# A minibinder at the surface of a Rhizobium N-acetyltransferase

The target was a GNAT superfamily N-acetyltransferase from Rhizobium, possibly a single domain of the full protein.

Target sequence: MTIDIRMIRDRLPDDIADLESEARREGYSHIARLIDDWSAGAVRFERDGERLLGAYVDEAIVGVGGVTIEAAMPGALRMRRFYISPTMRGRGIGRMLALALLDHARSCCSIVTVHAGNADAAKFWESLGFQATGPDGHTHRLDLPRPGERDDPAVKDSRR

Starting sequence of the 63-residue minibinder: MSPFERALRKLEISAEVRREVLALYERLKREGASQEEIAREISKVLDVYYDGLGPIVRRILAQ

The predicted pose of the binder on its target:
Amino acid sequence: MTIDIRMIRDRLPDDIADLESEARREGYSHIARLIDDWSAGAVRFERDGERLLGAYVDEAIVGVGGVTIEAAMPGALRMRRFYISPTMRGRGIGRMLALALLDHARSCCSIVTVHAGNADAAKFWESLGFQATGPDGHTHRLDLPRPGERDDPAVKDSRR
Amino acid sequence: MSPFERALRKLEISAEVRREVLALYERLKREGASQEEIAREISKVLDVYYDGLGPIVRRILAQ
């Protein structure tokens, strides 16, 4: 089984509606919101640093996840709109999506935030190195060192 | 504070969003909205800022 991670640009794949239906059956509405915001032109992950990824198996989308600008923290990105088909869970697909987004984020920001809505979500993000924060409208953050930042000669008192 | 507000605070959402949700809840209750309609409308507000809170909201409202 080959899992393929692809950028979603210009249009949502037609079969994202299948993910939305699965999410709705589990009581989630945030994938319907993704589709509605995209259709309205309100959120298409087009601002600098934003990105939406799909996970595909046999040309069918089985997962989605992205980053948007974090409005509460200038210069940060926020994990948004994650969902993995229940039939494909336990295979590391969510981790692959998140790691691909973090690889992207390292090129354009130093902090990624997320709001983990339950204990299982919190465990997932913590397994990727996210650390819990106080209640500020997000629950976790990850600090990303940019390439070369630690070698900046202007950094005084850095550990040697 | 009310049991509903106490349960919302456990979601660790921002104070601004929590106030918006509480105001919406109180209005829909006054208008006689069904529990399912209340859950749907609150989830719409939460999904602007957050993800995956629908099931918890429904659980809170079922109490």

The site on the target comprised a largely helical stretch from Glu26 to Arg33, a strand and loop from Arg78 to Arg81, and the loop from His115 to Asn118, with Gly137 and Thr139 nearby.

All structures and binding effects described here were predicted, and none is an experimental finding. Each variant was made from, and compared with, the best binder so far, called the template.

## 1. p.Leu11Phe and p.Asp51Leu

Both mutations fell in binder loops. The backbone of Leu11 hydrogen-bonded to target His115, while Asp51 lay against target His30, formed salt bridges with Arg80 and Arg81, and hydrogen-bonded to the Arg81 backbone. The variant came out far behind in the prediction, with no reliable placement on the target. Removing a carboxylate beside the arginines was a plausible cause, although neither mutation was tested alone.

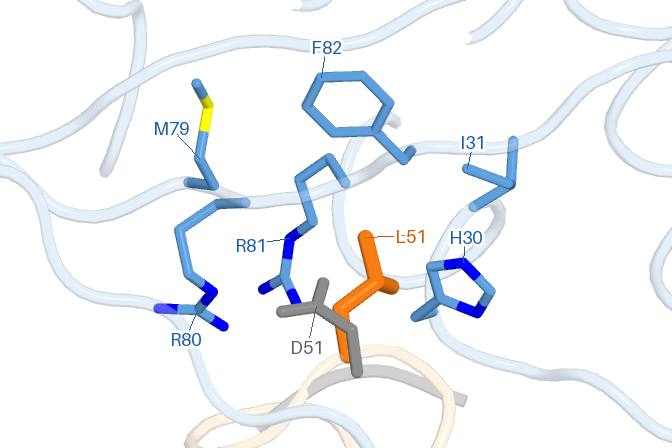
The p.Asp51Leu mutation laid onto the template's pose, with the old side chain gray, the new one orange, and target residues including His30, Arg80 and Arg81 blue. Only one of the repeated predictions is pictured each time, with dashes for its possible hydrogen bonds; a bond that most other predictions lack is treated as absent in the text.

## 2. p.Glu12Pro

Glu12, in a binder loop, rested against target Thr139. The prediction put this variant ahead, and it became the template. Pro12 kept that contact, reached target Gly117 and took over from binder Leu11 the backbone hydrogen bond to His115. Proline restricts backbone rotation and may have held the loop in a suitable shape.

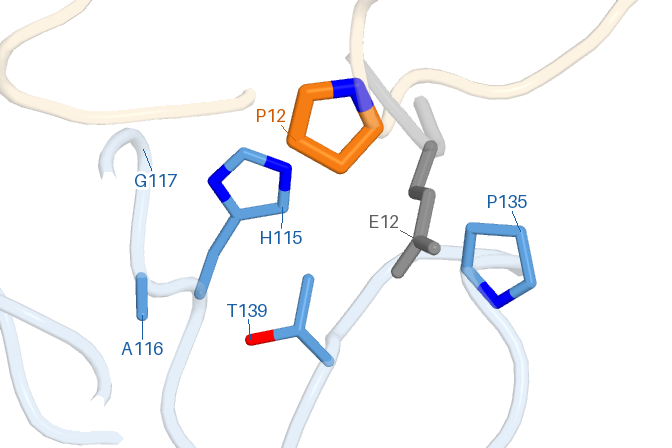
The p.Glu12Pro mutation beside target His115, Gly117 and Thr139.

## 3. p.Asp47Gln and p.Tyr50Trp

Asp47, in binder helix 3, hydrogen-bonded to target Ser29 and the His30 backbone and also contacted Arg33. Tyr50, in the following loop, leaned on target His115, and the backbones of both binder residues bonded to Arg80 and Arg81. The pair fell far behind and gave no dependable model of the complex. The larger side chains may have crowded this closely fitted segment.

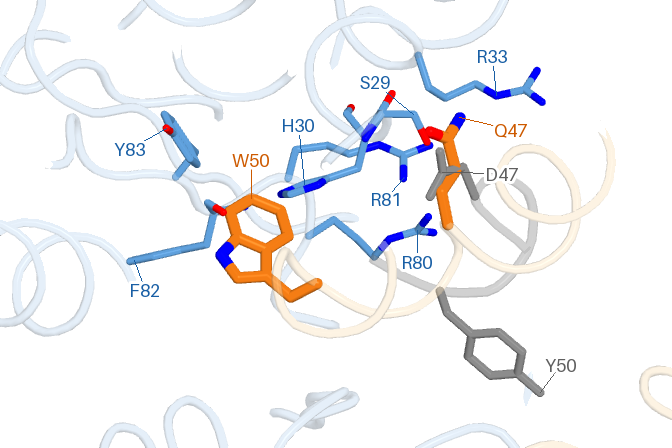
The p.Asp47Gln and p.Tyr50Trp mutations on the template's pose, near target Ser29, His30, Arg80 and Arg81.

## 4. p.Leu53Glu

In binder helix 4, Leu53 sat against target His115 and Gly117. This mutation alone left the design far behind in the prediction, without a convincing bound arrangement. An imidazole ring and a glycine backbone probably suited nonpolar packing, offering too little compensation for stripping water from a carboxylate.

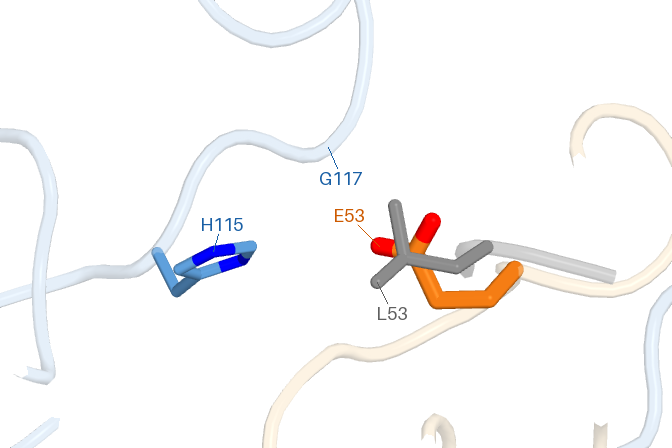
The p.Leu53Glu mutation on the template's pose, beside target His115 and Gly117.

## 5. p.Val48Tyr and p.Asp51Glu

Val48 of binder helix 3 only grazed target Arg33 and Arg80, whereas binder Asp51 was salt-bridged to Arg80 and Arg81. The variant finished far behind, and its position on the target was uncertain. Because glutamate kept the charge, the loss suggested that its extra length, the bulk of tyrosine, or both were poorly accommodated.

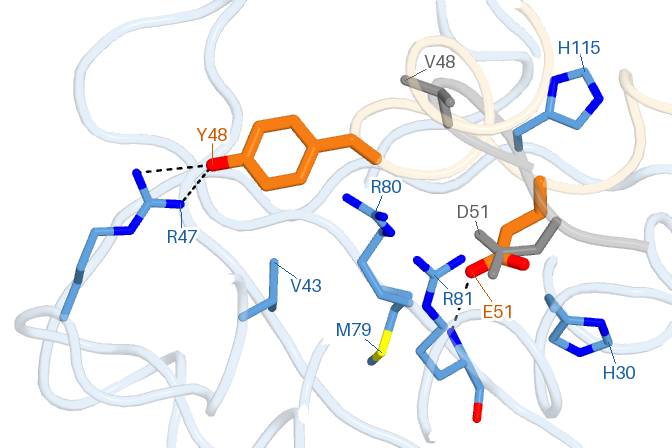
The p.Val48Tyr and p.Asp51Glu mutations with target His30, Arg80, Arg81 and His115.

## 6. p.Tyr50Gln and p.Ile56Leu

Binder Tyr50 contacted target His115, and Ile56 in helix 4 brushed target Gly117 and Asn118. Changing both put the design far behind, with no trustworthy interface to inspect. Loss of the aromatic ring seemed a likelier cause than the conservative change at the periphery, but their effects were not separated.

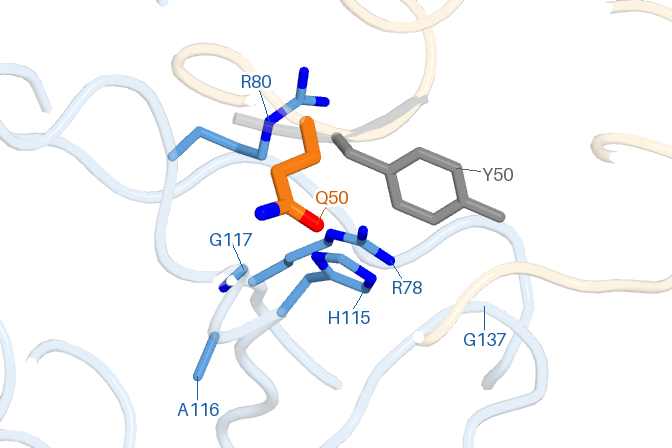
The p.Tyr50Gln mutation on the template's pose, near target Arg78, Arg80 and His115.

## 7. p.Ala7Gly and p.Ser43Leu

Ala7 in binder helix 1 had no consistent target contact, and Ser43 in helix 3 just reached target Ser29. This variant came out ahead, and both mutations were carried forward. Leu43 settled against Ser29, and hydrogen bonds seen in the starting design returned, linking the binder Gly52 backbone to target His30 and binder Arg58 to the target Gly27 backbone. Leucine's larger surface and preference for helices may have helped, while the contacts revealed no role for Gly7.

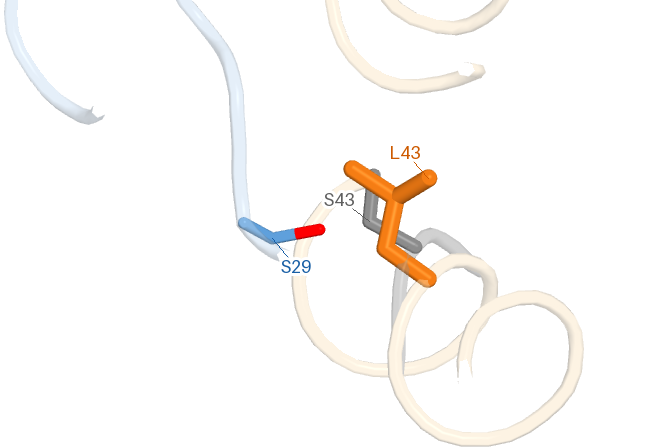
The p.Ser43Leu mutation beside target Ser29.

## 8. p.Asp47Ile

Binder Asp47 hydrogen-bonded to target Ser29 while lying against His30 and Arg33. With isoleucine there, the design dropped far behind in the prediction. Ile47 still touched His30 and Arg33 and kept its backbone bonds to target Arg80 and Arg81, but the bond to Ser29 disappeared. Binder Leu43 also left Ser29, and Tyr50 lost its backbone bonds to Arg80 and Arg81 while gaining contact with target Gly137. The small, polar aspartate therefore appeared to help position its neighbours.

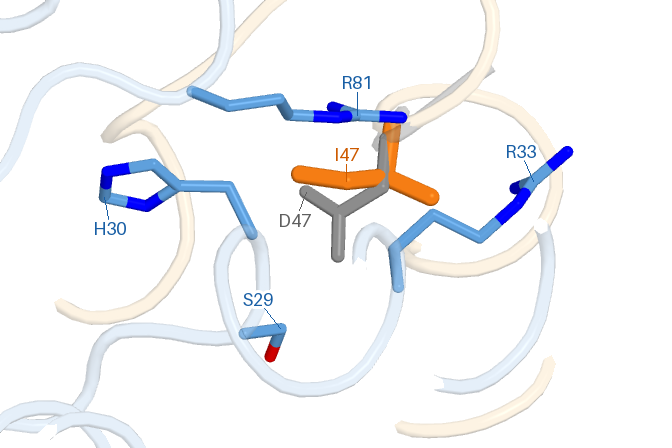
The p.Asp47Ile mutation among target Ser29, His30, Arg33 and Arg81.

## 9. p.Asp47Ala and p.Gly54Lys

Binder Asp47 engaged target Ser29, His30 and Arg33, and Gly54 in helix 4 lightly touched target Gly27. The prediction placed the variant far behind and could not dock it with confidence. Alanine lacked a side-chain hydrogen-bond acceptor, and lysine added bulk where glycine had none, so either could have been responsible.

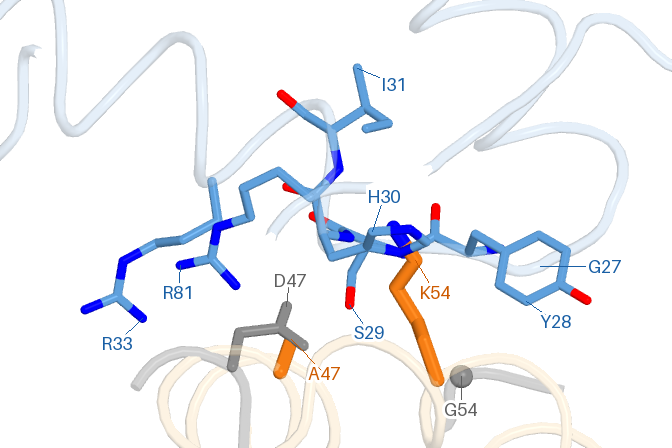
The p.Asp47Ala and p.Gly54Lys mutations on the template's pose, near target Gly27, Ser29, His30 and Arg33.

## 10. p.Tyr49Gly and p.Tyr50Lys

Tyr49 ended binder helix 3 and bonded through its backbone to target Arg78. Its neighbour Tyr50 met target His115, Arg80 and Arg81. The result lay far behind the template, with no well-defined binding mode. Glycine may have loosened the helix end, while lysine replaced an aromatic ring with a positive charge close to the arginines.

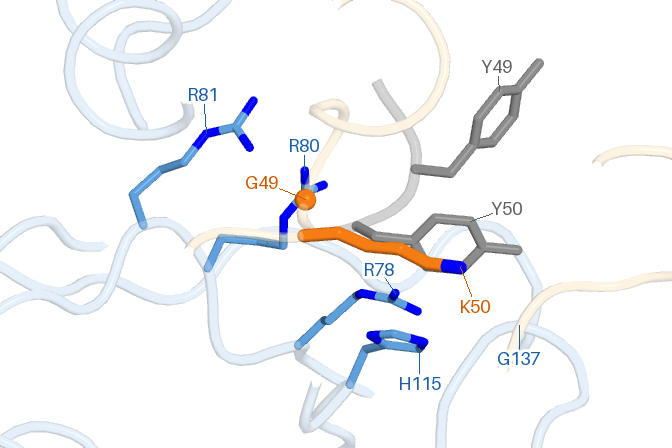
The p.Tyr49Gly and p.Tyr50Lys mutations on the template's pose, near target Arg78, Arg80, Arg81 and His115.

## 11. p.Ser14Glu and p.Tyr49Lys

Ser14, in a binder loop, skimmed target Pro135, and binder Tyr49 made its backbone hydrogen bond to Arg78. Together the mutations moved the design ahead in the prediction, and both entered the template. Glu14 lay against target Gly137, and Lys49 preserved the bond to Arg78. A backbone contact probably left position 49 free to accept another helix-compatible side chain, although the gain could not be assigned to either mutation.

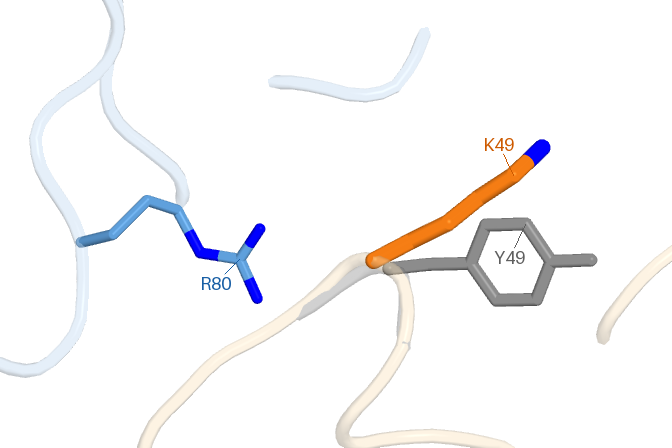
The p.Tyr49Lys mutation beside target Arg80.

## 12. p.Ile13Leu and p.Glu14Asn

In the same binder loop, Ile13 made glancing contact with target His115, and Glu14 touched Gly137. The variant came out far behind, and no credible complex emerged. These modest contacts did not explain so large a loss, though a change in loop shape was possible.

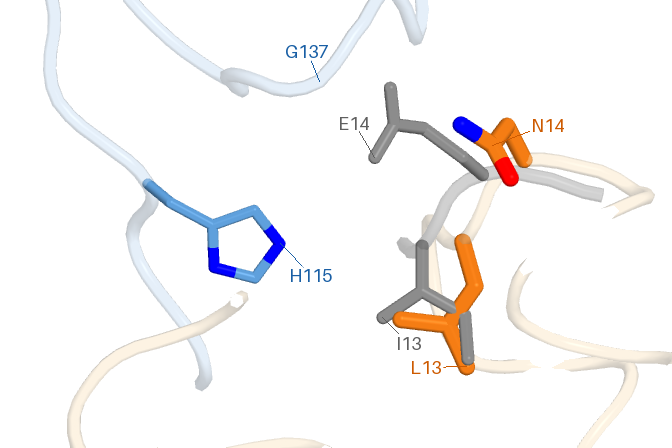
The p.Ile13Leu and p.Glu14Asn mutations on the template's pose, near target His115 and Gly137.

## 13. p.Lys44Trp and p.Lys49Gln

Lys44 and Lys49 of binder helix 3 hydrogen-bonded through their backbones to target Arg33 and Arg78, respectively. Replacing them sent the design far behind and left its placement unresolved. Backbone bonds alone did not account for this, but the bulky indole may have disturbed how the helix sat.

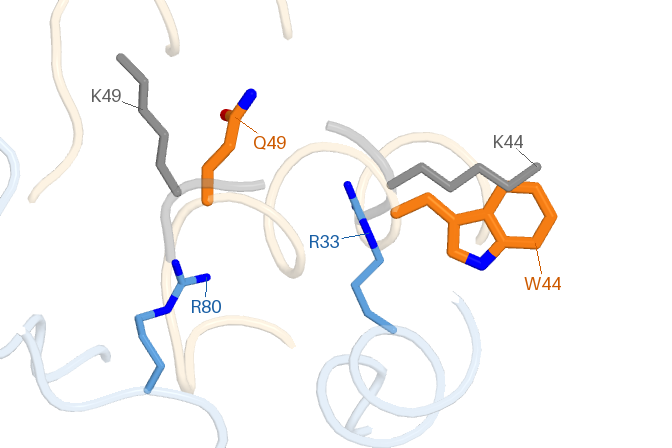
The p.Lys44Trp and p.Lys49Gln mutations on the template's pose, near target Arg33 and Arg80.

## 14. p.Leu43Ile and p.Asp51Pro

Binder Leu43 rested on target Ser29, and Asp51 paired with target Arg80 and Arg81. In the prediction this variant trailed far behind, lacking a reliable bound structure. Proline removed the carboxylate and constrained the loop, while β-branched isoleucine may have suited the helix less well. The result was consistent with a need for aspartate at position 51, although each replacement there had come with a second mutation.

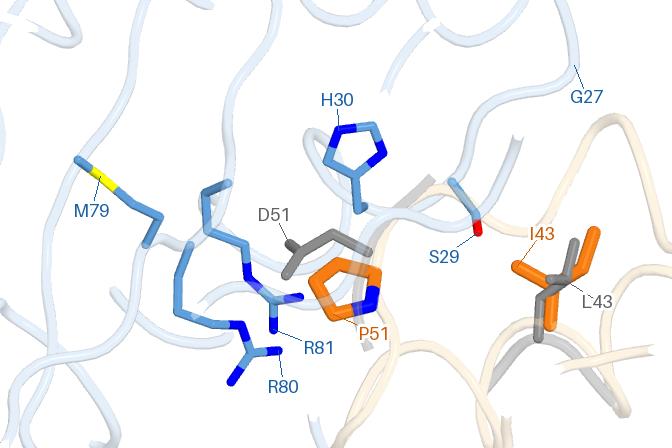
The p.Leu43Ile and p.Asp51Pro mutations on the template's pose, near target Ser29, His30, Arg80 and Arg81.

## 15. p.Arg58Gln

Arg58, in binder helix 4, lay against target Gly27 and hydrogen-bonded to its backbone. The variant came out about level, so the template kept arginine. Gln58 made the same hydrogen bond without the packing, suggesting that a donor mattered more here than a positive charge.

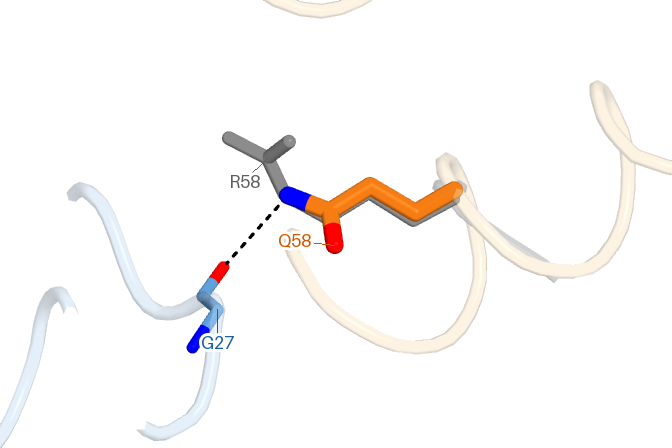
The p.Arg58Gln mutation beside target Gly27.

## 16. p.Leu43Phe and p.Tyr50Phe

The side chains of binder Leu43 and Tyr50 contacted target Ser29 and His115, respectively. With phenylalanine at both positions, the design ended far behind and could not be placed reliably. Position 50 kept its ring, so the missing hydroxyl or the added bulk at position 43 may have been to blame. The template's contacts with the target showed no specific role for that hydroxyl.

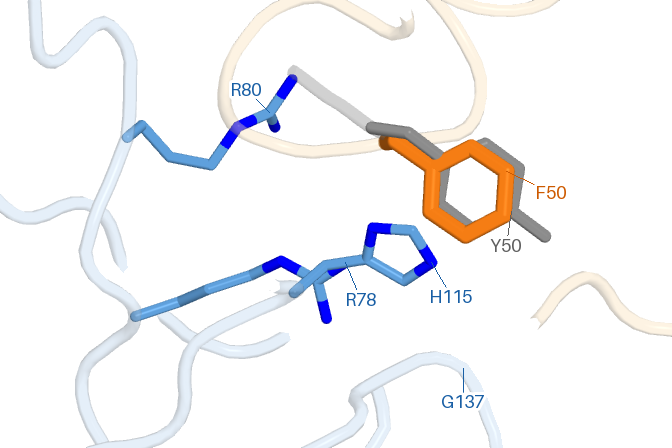
The p.Tyr50Phe mutation on the template's pose, near target Arg78, Arg80, His115 and Gly137.

## 17. p.Pro12Gln and p.Glu14Ser

Binder Pro12 touched target Thr139 and bonded through its backbone to His115, while Glu14 met target Gly137. The prediction left this variant far behind. Gln12 contacted a different target patch, comprising Ile69, Ala71 and Pro74, with a backbone-to-backbone hydrogen bond to Ala71, and Ser14 found no lasting partner. Binder Asp47 lost its packing against His30, and Tyr50 lost its backbone bonds to target Arg80 and Arg81. A more flexible loop may have allowed the whole binder to shift.

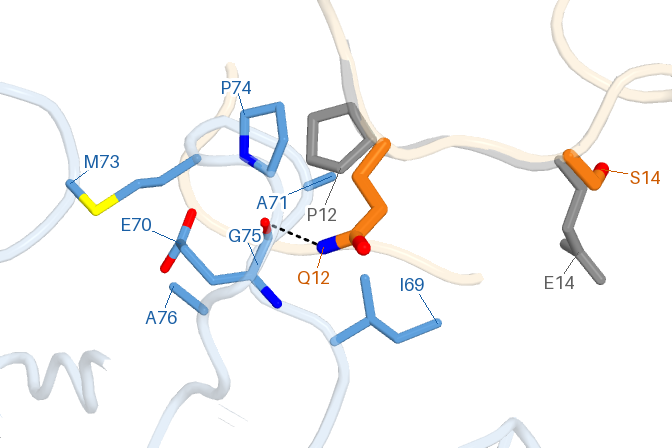
The p.Pro12Gln and p.Glu14Ser mutations, with the template laid onto the variant's pose, near target Ile69, Ala71 and Pro74.

## The best design and what the predictions favored

Variant 11 was the best overall and came out far ahead of the starting design, with a confidently predicted interface. It carried p.Ala7Gly, p.Glu12Pro, p.Ser14Glu, p.Ser43Leu and p.Tyr49Lys.

Final sequence: MSPFERGLRKLPIEAEVRREVLALYERLKREGASQEEIAREILKVLDVKYDGLGPIVRRILAQ

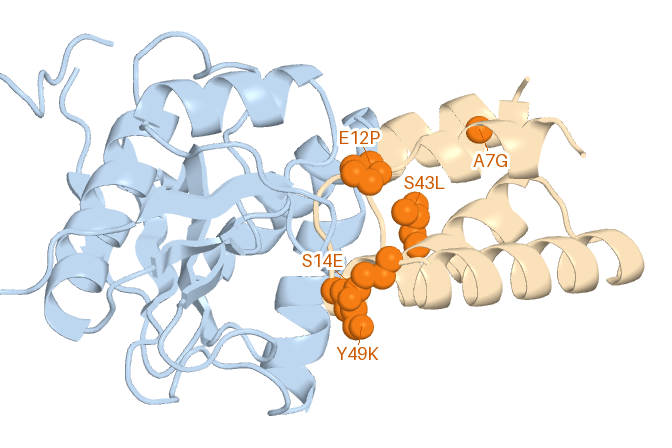
The final complex, with the target pale blue, the binder pale orange and the side chains that differ from the start shown as orange spheres.

The predictions favored short acidic side chains at the centre of the interface: binder Asp47 to hydrogen-bond with target Ser29, and Asp51 to pair with target Arg80 and Arg81. Around them, the binder backbone at positions 44, 47 to 50 and 52 bonded to the target's arginines and His30, so the shape of this segment probably mattered along with its charge. Against the target's His115 loop, the preferred binder residues were an aromatic Tyr50, a nonpolar Leu53 and a rigid Pro12. At the edges, the best design used Leu43 against target Ser29, Glu14 against Gly137 and Pro55 against Gly27 and Tyr28. Position 49 accepted lysine, and either arginine or glutamine served as the donor at position 58.

The clearest changes to avoid, each predicted in isolation, were the hydrophobic isoleucine at binder position 47 and the charged glutamate at position 53. The predictions also disfavored replacing Tyr50 or Asp51, placing large aromatic residues at positions 43, 44 or 48, and further altering the loop from Pro12 to Glu14, although these warnings rested on paired mutations.